The target is UPF0102 protein COU10_02535, from Candidatus Harrisonbacteria.

Target sequence: MGKKETGNLGEMATSLYLKDLGWRILGANVRVPGGEIDIIAREAKTGVLVFVEVKTKSGDSRPGFKPEDLYRWKKVKTTRRSCQWYAGKFPKLLFRLGWRIDLVTVQVHQSPLTDYKKDCTISHYKNAV

Starting nanobody, numbered sequentially along the chain: QVQLVETGGGLVQPGGSLKLSCAASGSISRMSLLGWYRQAPGKQRELVATMFSDGFTYSEDSVKGRFTISRDNAKNTVYLQMNSLKPEDTAVYYCNAQSWWSGFYEYWGQGTQVTVSS

Everything said here about binding comes from scoring predicted interfaces, so structures and outcomes alike are computed rather than measured.

## Round 1: S32I

We begin in CDR1 with S32I, which scores far below the starting design. The serine hydrogen-bonds to the backbone of target L26, and with isoleucine the nanobody can no longer be placed reliably. A bulkier side chain with no hydroxyl probably fits poorly against that backbone. The starting design remains the incumbent.

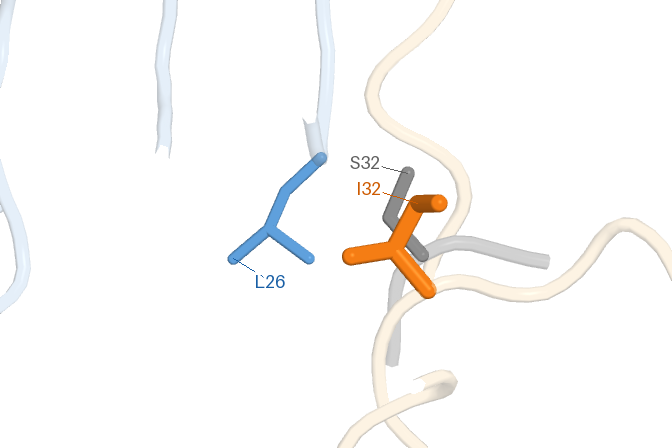
S32I beside target L26, with the old side chain in gray, the new one in orange and target residues in blue. Throughout, dashed lines are the polar contacts of just the one model drawn; a bond that most other predictions lack is treated as absent in the text.

## Round 2: Y58D

With Y58D, in CDR2, predicted affinity increases. The tyrosine lies against target L93 and R96. Aspartate keeps both contacts and adds a salt bridge to R96, so pairing with that positive charge is a plausible source of the gain. This design becomes the incumbent.

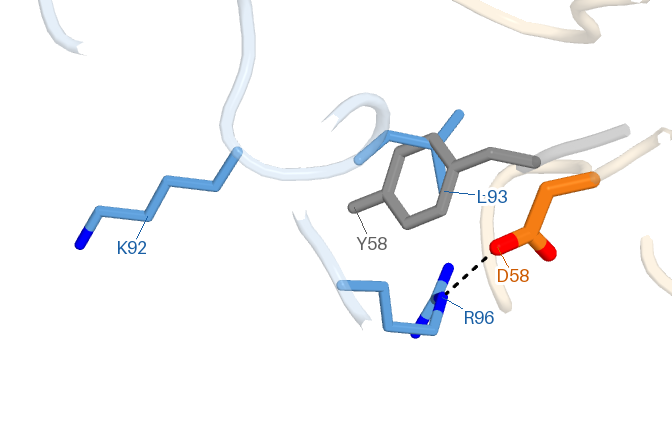
Y58D with target K92, L93 and R96.

## Round 3: W100L

W100L, in CDR3, leaves predicted binding about the same. Tryptophan rests on target L26, V30, I40 and Y86, and hydrogen-bonds to Y86. Leucine reaches only V30 and Y86, while keeping the backbone hydrogen bond to target A28. Binder Q98 takes over the bond to Y86, which may offset the lost contacts. We keep the incumbent.

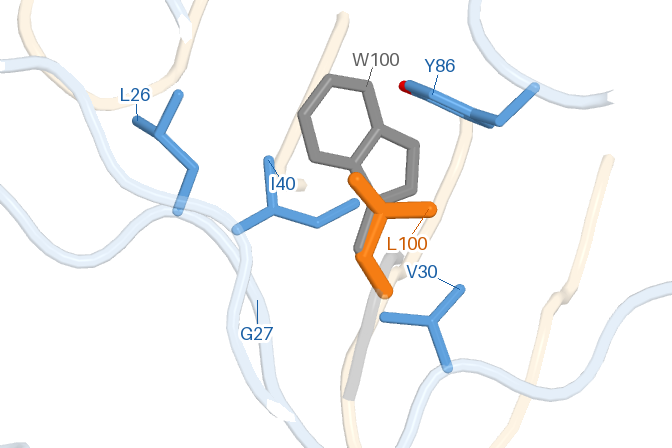
W100L among target L26, V30, I40 and Y86.

## Round 4: D54Q

Back in CDR2, D54Q is predicted to bind far more weakly. The aspartate touches target R24 and L26 and forms a salt bridge with R42. Glutamine is longer and neutral, and the variant has no dependable placement. Losing a negative charge beside two arginines is a likely cause, and the mutation is dropped.

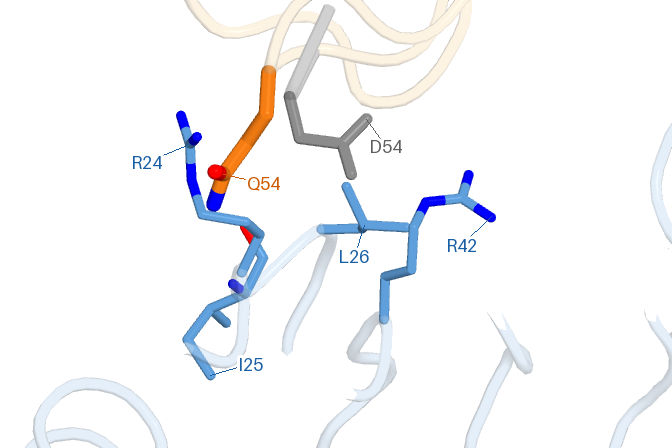
D54Q overlaid on the earlier design's pose, near target R24, L26 and R42.

## Round 5: F52H

The modelled interaction gets weaker with F52H, also in CDR2. In the incumbent, phenylalanine nestles against target L26, R42 and L94. Histidine gives up those contacts for a hydrogen bond to R42. One polar bond seems a poor exchange for covering a leucine-rich surface, so phenylalanine stays.

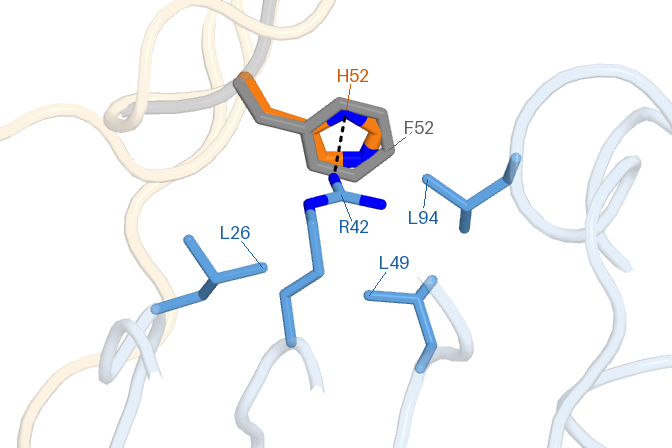
F52H with target L26, R42, L49 and L94.

## Round 6: G103A

G103A adds one methyl group to CDR3, and predicted affinity decreases sharply. Glycine makes a backbone hydrogen bond with target N29, whereas alanine only grazes N29, V30 and R31. Binder S102 gains a backbone bond to target R31, but binder W100 loses target V30, and binder D61 loses its salt bridge to target R96. The loop may need glycine's small size or backbone freedom. The incumbent stands.

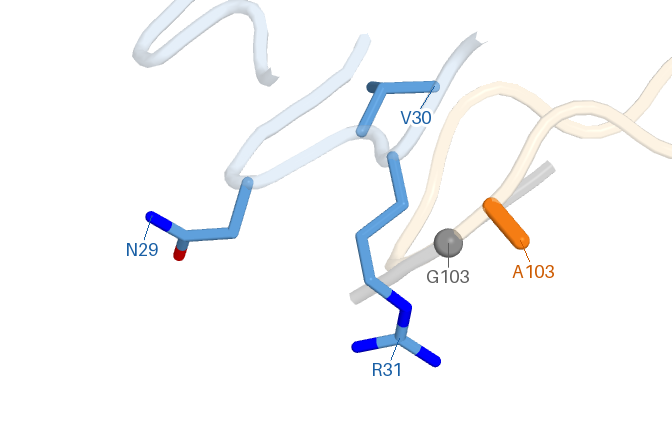
G103A alongside target N29, V30 and R31.

## Round 7: Q98E

Next comes Q98E in CDR3, and predicted binding is stronger. Glutamine leans on target F90, while glutamate only brushes Y86, K89 and F90, and binder D61 loses its salt bridge to target R96. These contacts do not explain the gain, though a negative charge near K89 may help. We carry E98 forward alongside D58.

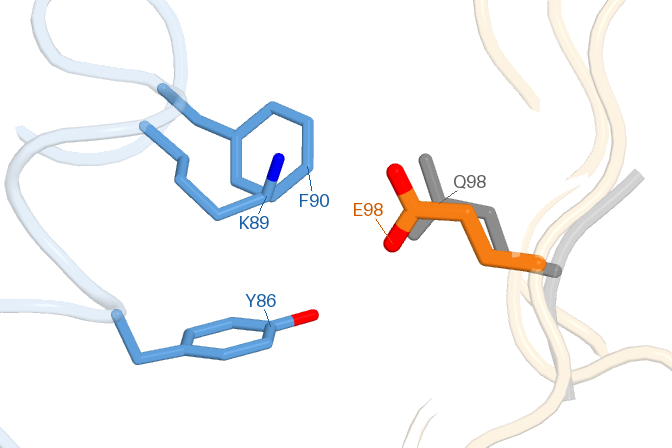
Q98E near target Y86, K89 and F90.

## Round 8: W100L and S102R

Together, the CDR3 mutations W100L and S102R score below the incumbent. Leucine gives up tryptophan's contacts with target L26 and I40 and its hydrogen bond to Y86. Arginine keeps serine's backbone bond to target A28 but loses the one to N29. Elsewhere, binder E98 bonds to target Y86, binder D61 regains R96, and binder F52 loses target L97. This round alone cannot divide the cost between the mutations, and neither is kept.

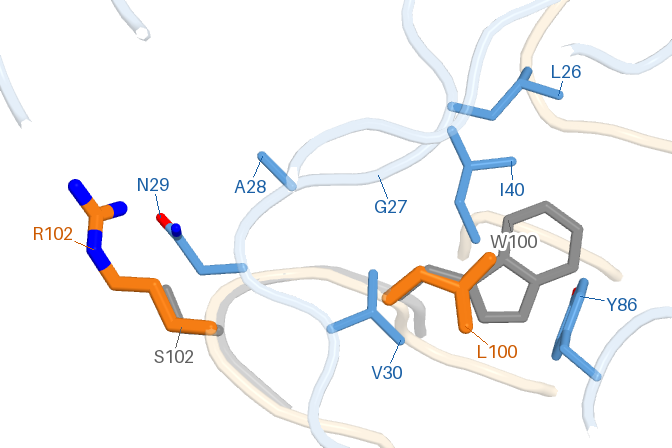
W100L and S102R with target L26, A28, N29, V30, I40 and Y86.

## Round 9: F52Q and W100S

Combining F52Q with W100S makes the modelled interaction much weaker. In the incumbent, F52 covers target L26, R42, L93 and L97, and W100 covers L26, V30, I40 and Y86. With both aromatics replaced by polar residues, no trustworthy complex emerges. Lost hydrophobic contact is the likely reason, although we cannot say which mutation matters more. Both are discarded.

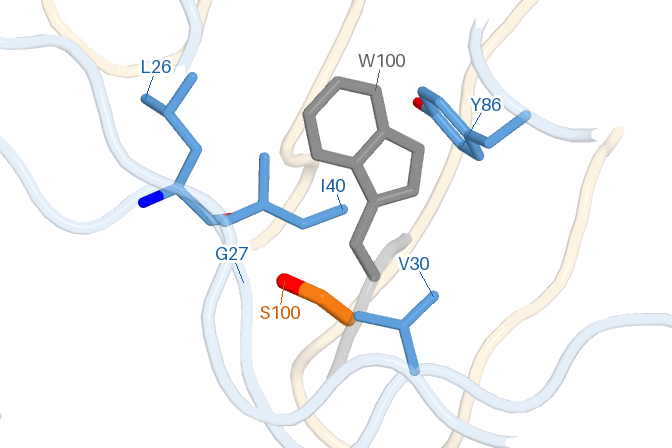
W100S overlaid on the earlier design's pose, among target L26, V30, I40 and Y86.

## Round 10: W100L

W100L alone, now with E98 present, is predicted to bind more weakly. Leucine again holds target A28, V30 and Y86 and loses L26 and I40. As in round 8, binder E98 and D61 gain polar contacts while binder F52 loses target L97, so that setback need not involve S102R. The same mutation was neutral in round 3, which suggests that its effect depends on the surrounding residues. The incumbent keeps its tryptophan.

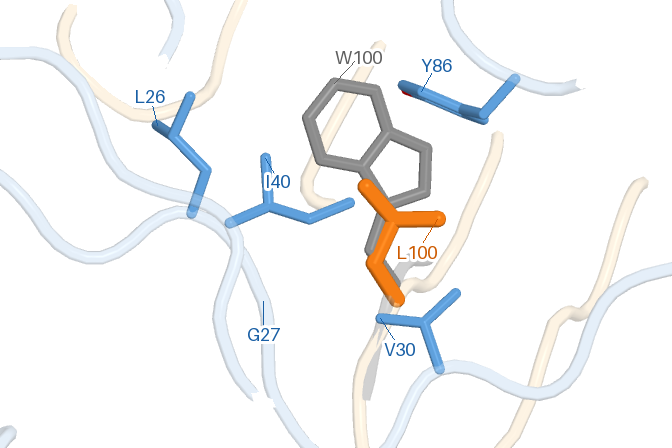
W100L with target L26, G27, V30, I40 and Y86.

## Round 11: D58W and S102R

The pair D58W and S102R scores level with the incumbent. At position 58, tryptophan keeps the contact with target L93 and trades the R96 salt bridge for contact with K92. Arginine at 102 again bonds to the backbone of target A28 but not N29. The mutations may each be neutral or may cancel out, and neither is adopted.

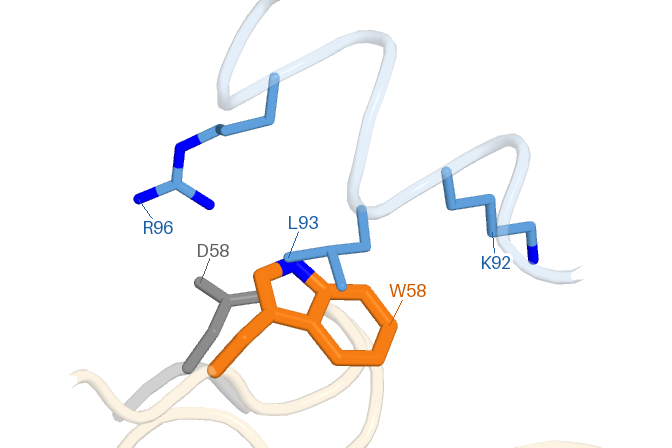
D58W beside target K92, L93 and R96.

## Round 12: D54N

With D54N, predicted binding is far weaker. Aspartate sits against target R24, L26 and R42, forming its salt bridge with R42. Asparagine has nearly the same shape but no charge, and the binding mode becomes uncertain. Taken with D54Q, this points to the charge as the feature that matters, since preserving length does not help. D54 stays.

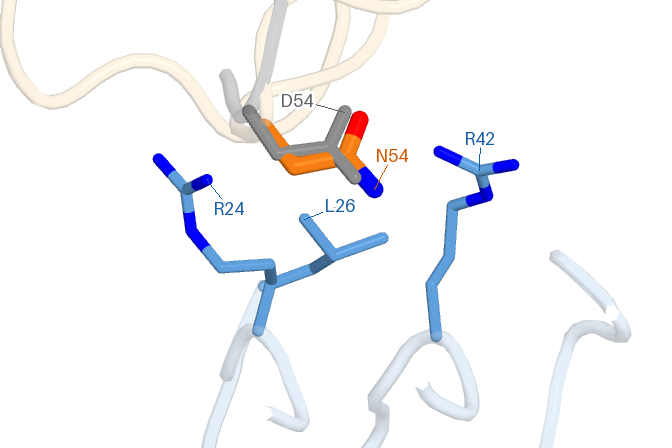
D54N overlaid on the earlier design's pose, near target R24, L26 and R42.

## Round 13: G103W

G103W scores far below the incumbent. The backbone bond to target N29 disappears, and tryptophan lies against R31 instead. The changes spread: binder L33 and F52 meet target L94 and binder L47 meets L93, but F52 loses L93 and L97, and binder E60 loses its salt bridge to target K92. Both a small and a large side chain thus seem to disturb the fit here, and we retain glycine.

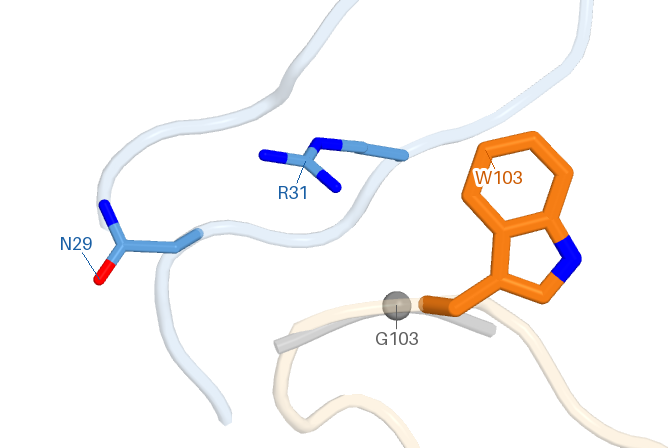
G103W next to target N29 and R31.

## Round 14: D58W and W100L

When D58W is paired with W100L, the nanobody is predicted to bind more tightly. W58 lies along target K92 and L93, giving up the R96 salt bridge. L100 keeps target A28, V30 and Y86, and binder E98 picks up the hydrogen bond to Y86.

Unlike in round 10, binder F52 does not lose target L97, which may be part of the explanation. But W100L alone was unfavorable in this background, and D58W has not been tested alone, so the credit belongs to the pair. The new incumbent carries W58, E98 and L100.

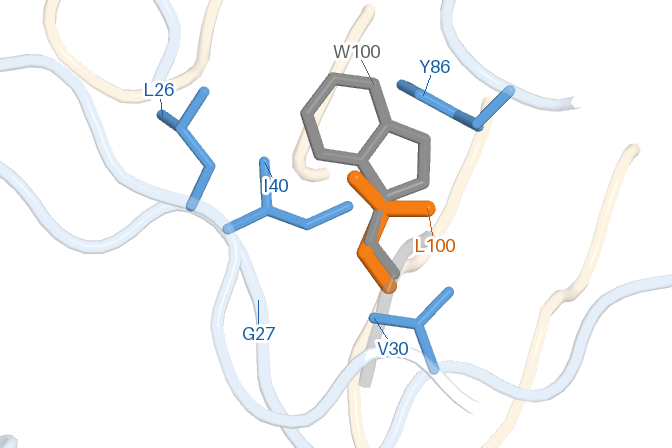
W100L, made together with D58W, among target L26, V30, I40 and Y86.

## Round 15: L100T

Predicted affinity decreases steeply with L100T. Leucine supplies a backbone bond to target A28 and nonpolar contact with V30 and Y86. With threonine, the prediction settles on no reliable arrangement. This shorter, more polar side chain probably cannot fill the site as leucine or tryptophan does. Leucine stays.

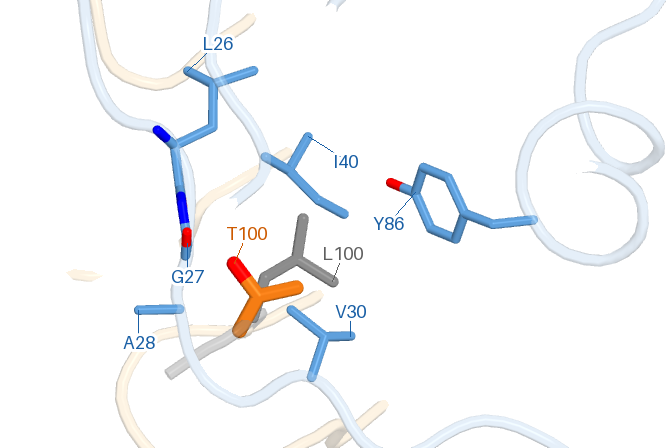
L100T overlaid on the earlier design's pose, near target A28, V30, I40 and Y86.

## Round 16: S53Y and S102A

S53Y in CDR2, together with S102A in CDR3, is predicted to bind much more weakly. Serine 53 makes only a glancing contact with target L26, and tyrosine merely skims I25 and L26. Alanine at 102 preserves the backbone bond to target A28. The contacts account for little of this loss, and we cannot assign it to either mutation. Both serines remain.

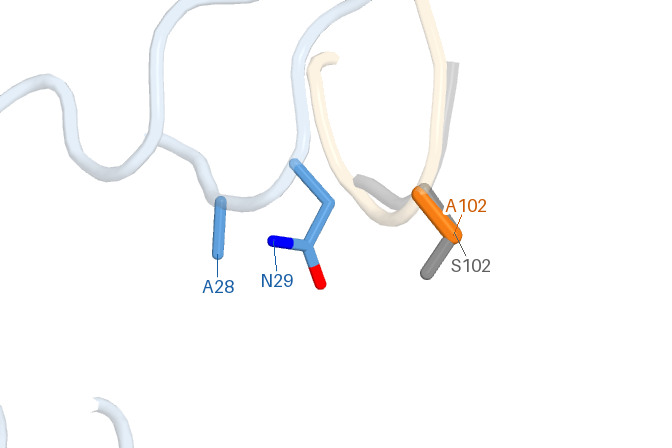
S102A beside target A28 and N29.

## Round 17: F104Y

For F104Y, in CDR3, the modelled interaction is essentially unchanged. Phenylalanine rests against target V30, W85, Y86 and K89. Tyrosine keeps the first three contacts and meets K89 through a hydrogen bond instead. The shared ring appears to do most of the work, and the incumbent is retained.

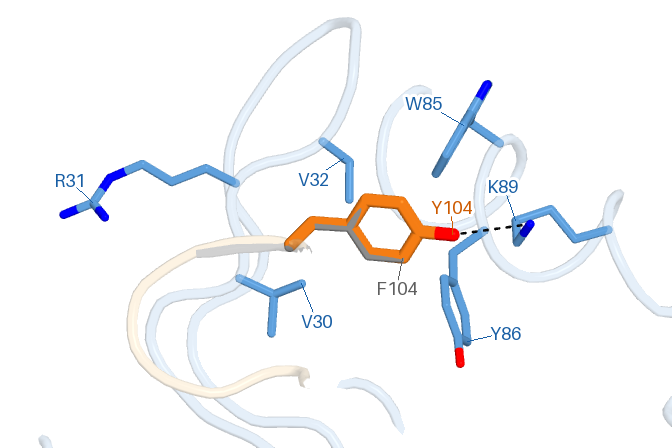
F104Y with target V30, W85, Y86 and K89.

## Round 18: F52Y and F104L

F52Y combined with F104L scores far below the incumbent. The variant cannot be positioned with any certainty, whereas the incumbent sets F52 against target L26, R42, L93 and L97, and F104 against V30, W85, Y86 and K89. A hydroxyl among the leucines could be costly, as could losing the ring at 104, but the two are not separated here. Neither mutation is kept.

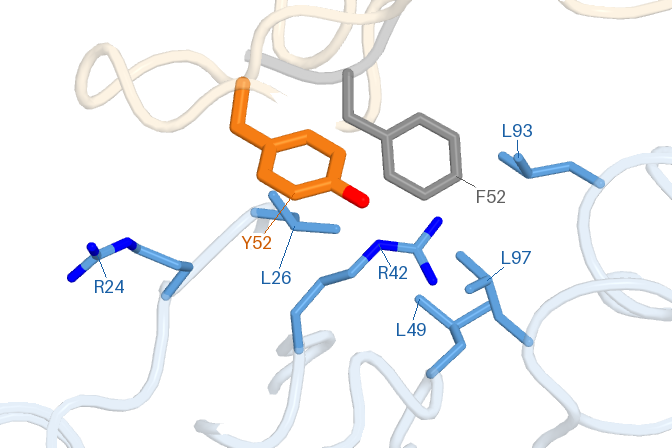
F52Y overlaid on the earlier design's pose, near target L26, R42, L93 and L97.

## What the predictions favor

The best design overall comes from round 14. It differs from the start by Y58W, Q98E and W100L, has a confidently modelled interface, and is predicted to bind far more tightly.

Final sequence: QVQLVETGGGLVQPGGSLKLSCAASGSISRMSLLGWYRQAPGKQRELVATMFSDGFTWSEDSVKGRFTISRDNAKNTVYLQMNSLKPEDTAVYYCNAESLWSGFYEYWGQGTQVTVSS

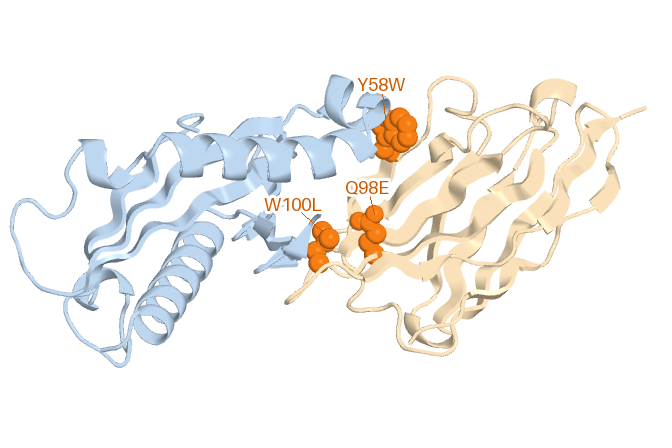
The final complex, with the target in pale blue, the binder in pale orange and side chains that differ from the start as orange spheres.

The predictions favor a binder that follows the target's backbone from L26 to N29. Binder S32 and W101 hydrogen-bond to L26, while L100, S102 and G103 make backbone bonds to A28 and N29. Keep serine at 32 and glycine at 103.

They also favor hydrophobic cover on two patches. Binder F52, with F56 and W58 nearby, covers the surface around target L26, L93 and L97. Binder L100 and F104 cover the one around target V30 and Y86. Position 100 suits leucine or tryptophan depending on context, with leucine preferred alongside W58, and position 104 accepts phenylalanine or tyrosine.

Around those patches, acidic binder residues meet the target's positive charges: D54 pairs with R42, E60 with K92, and E98 and E106 with K89. Position 58 can also use aspartate, pairing with target R96.

The modelled results argue against neutralizing binder D54, adding a side chain at 103, putting isoleucine at 32, or placing polar residues at 52 or small polar ones at 100.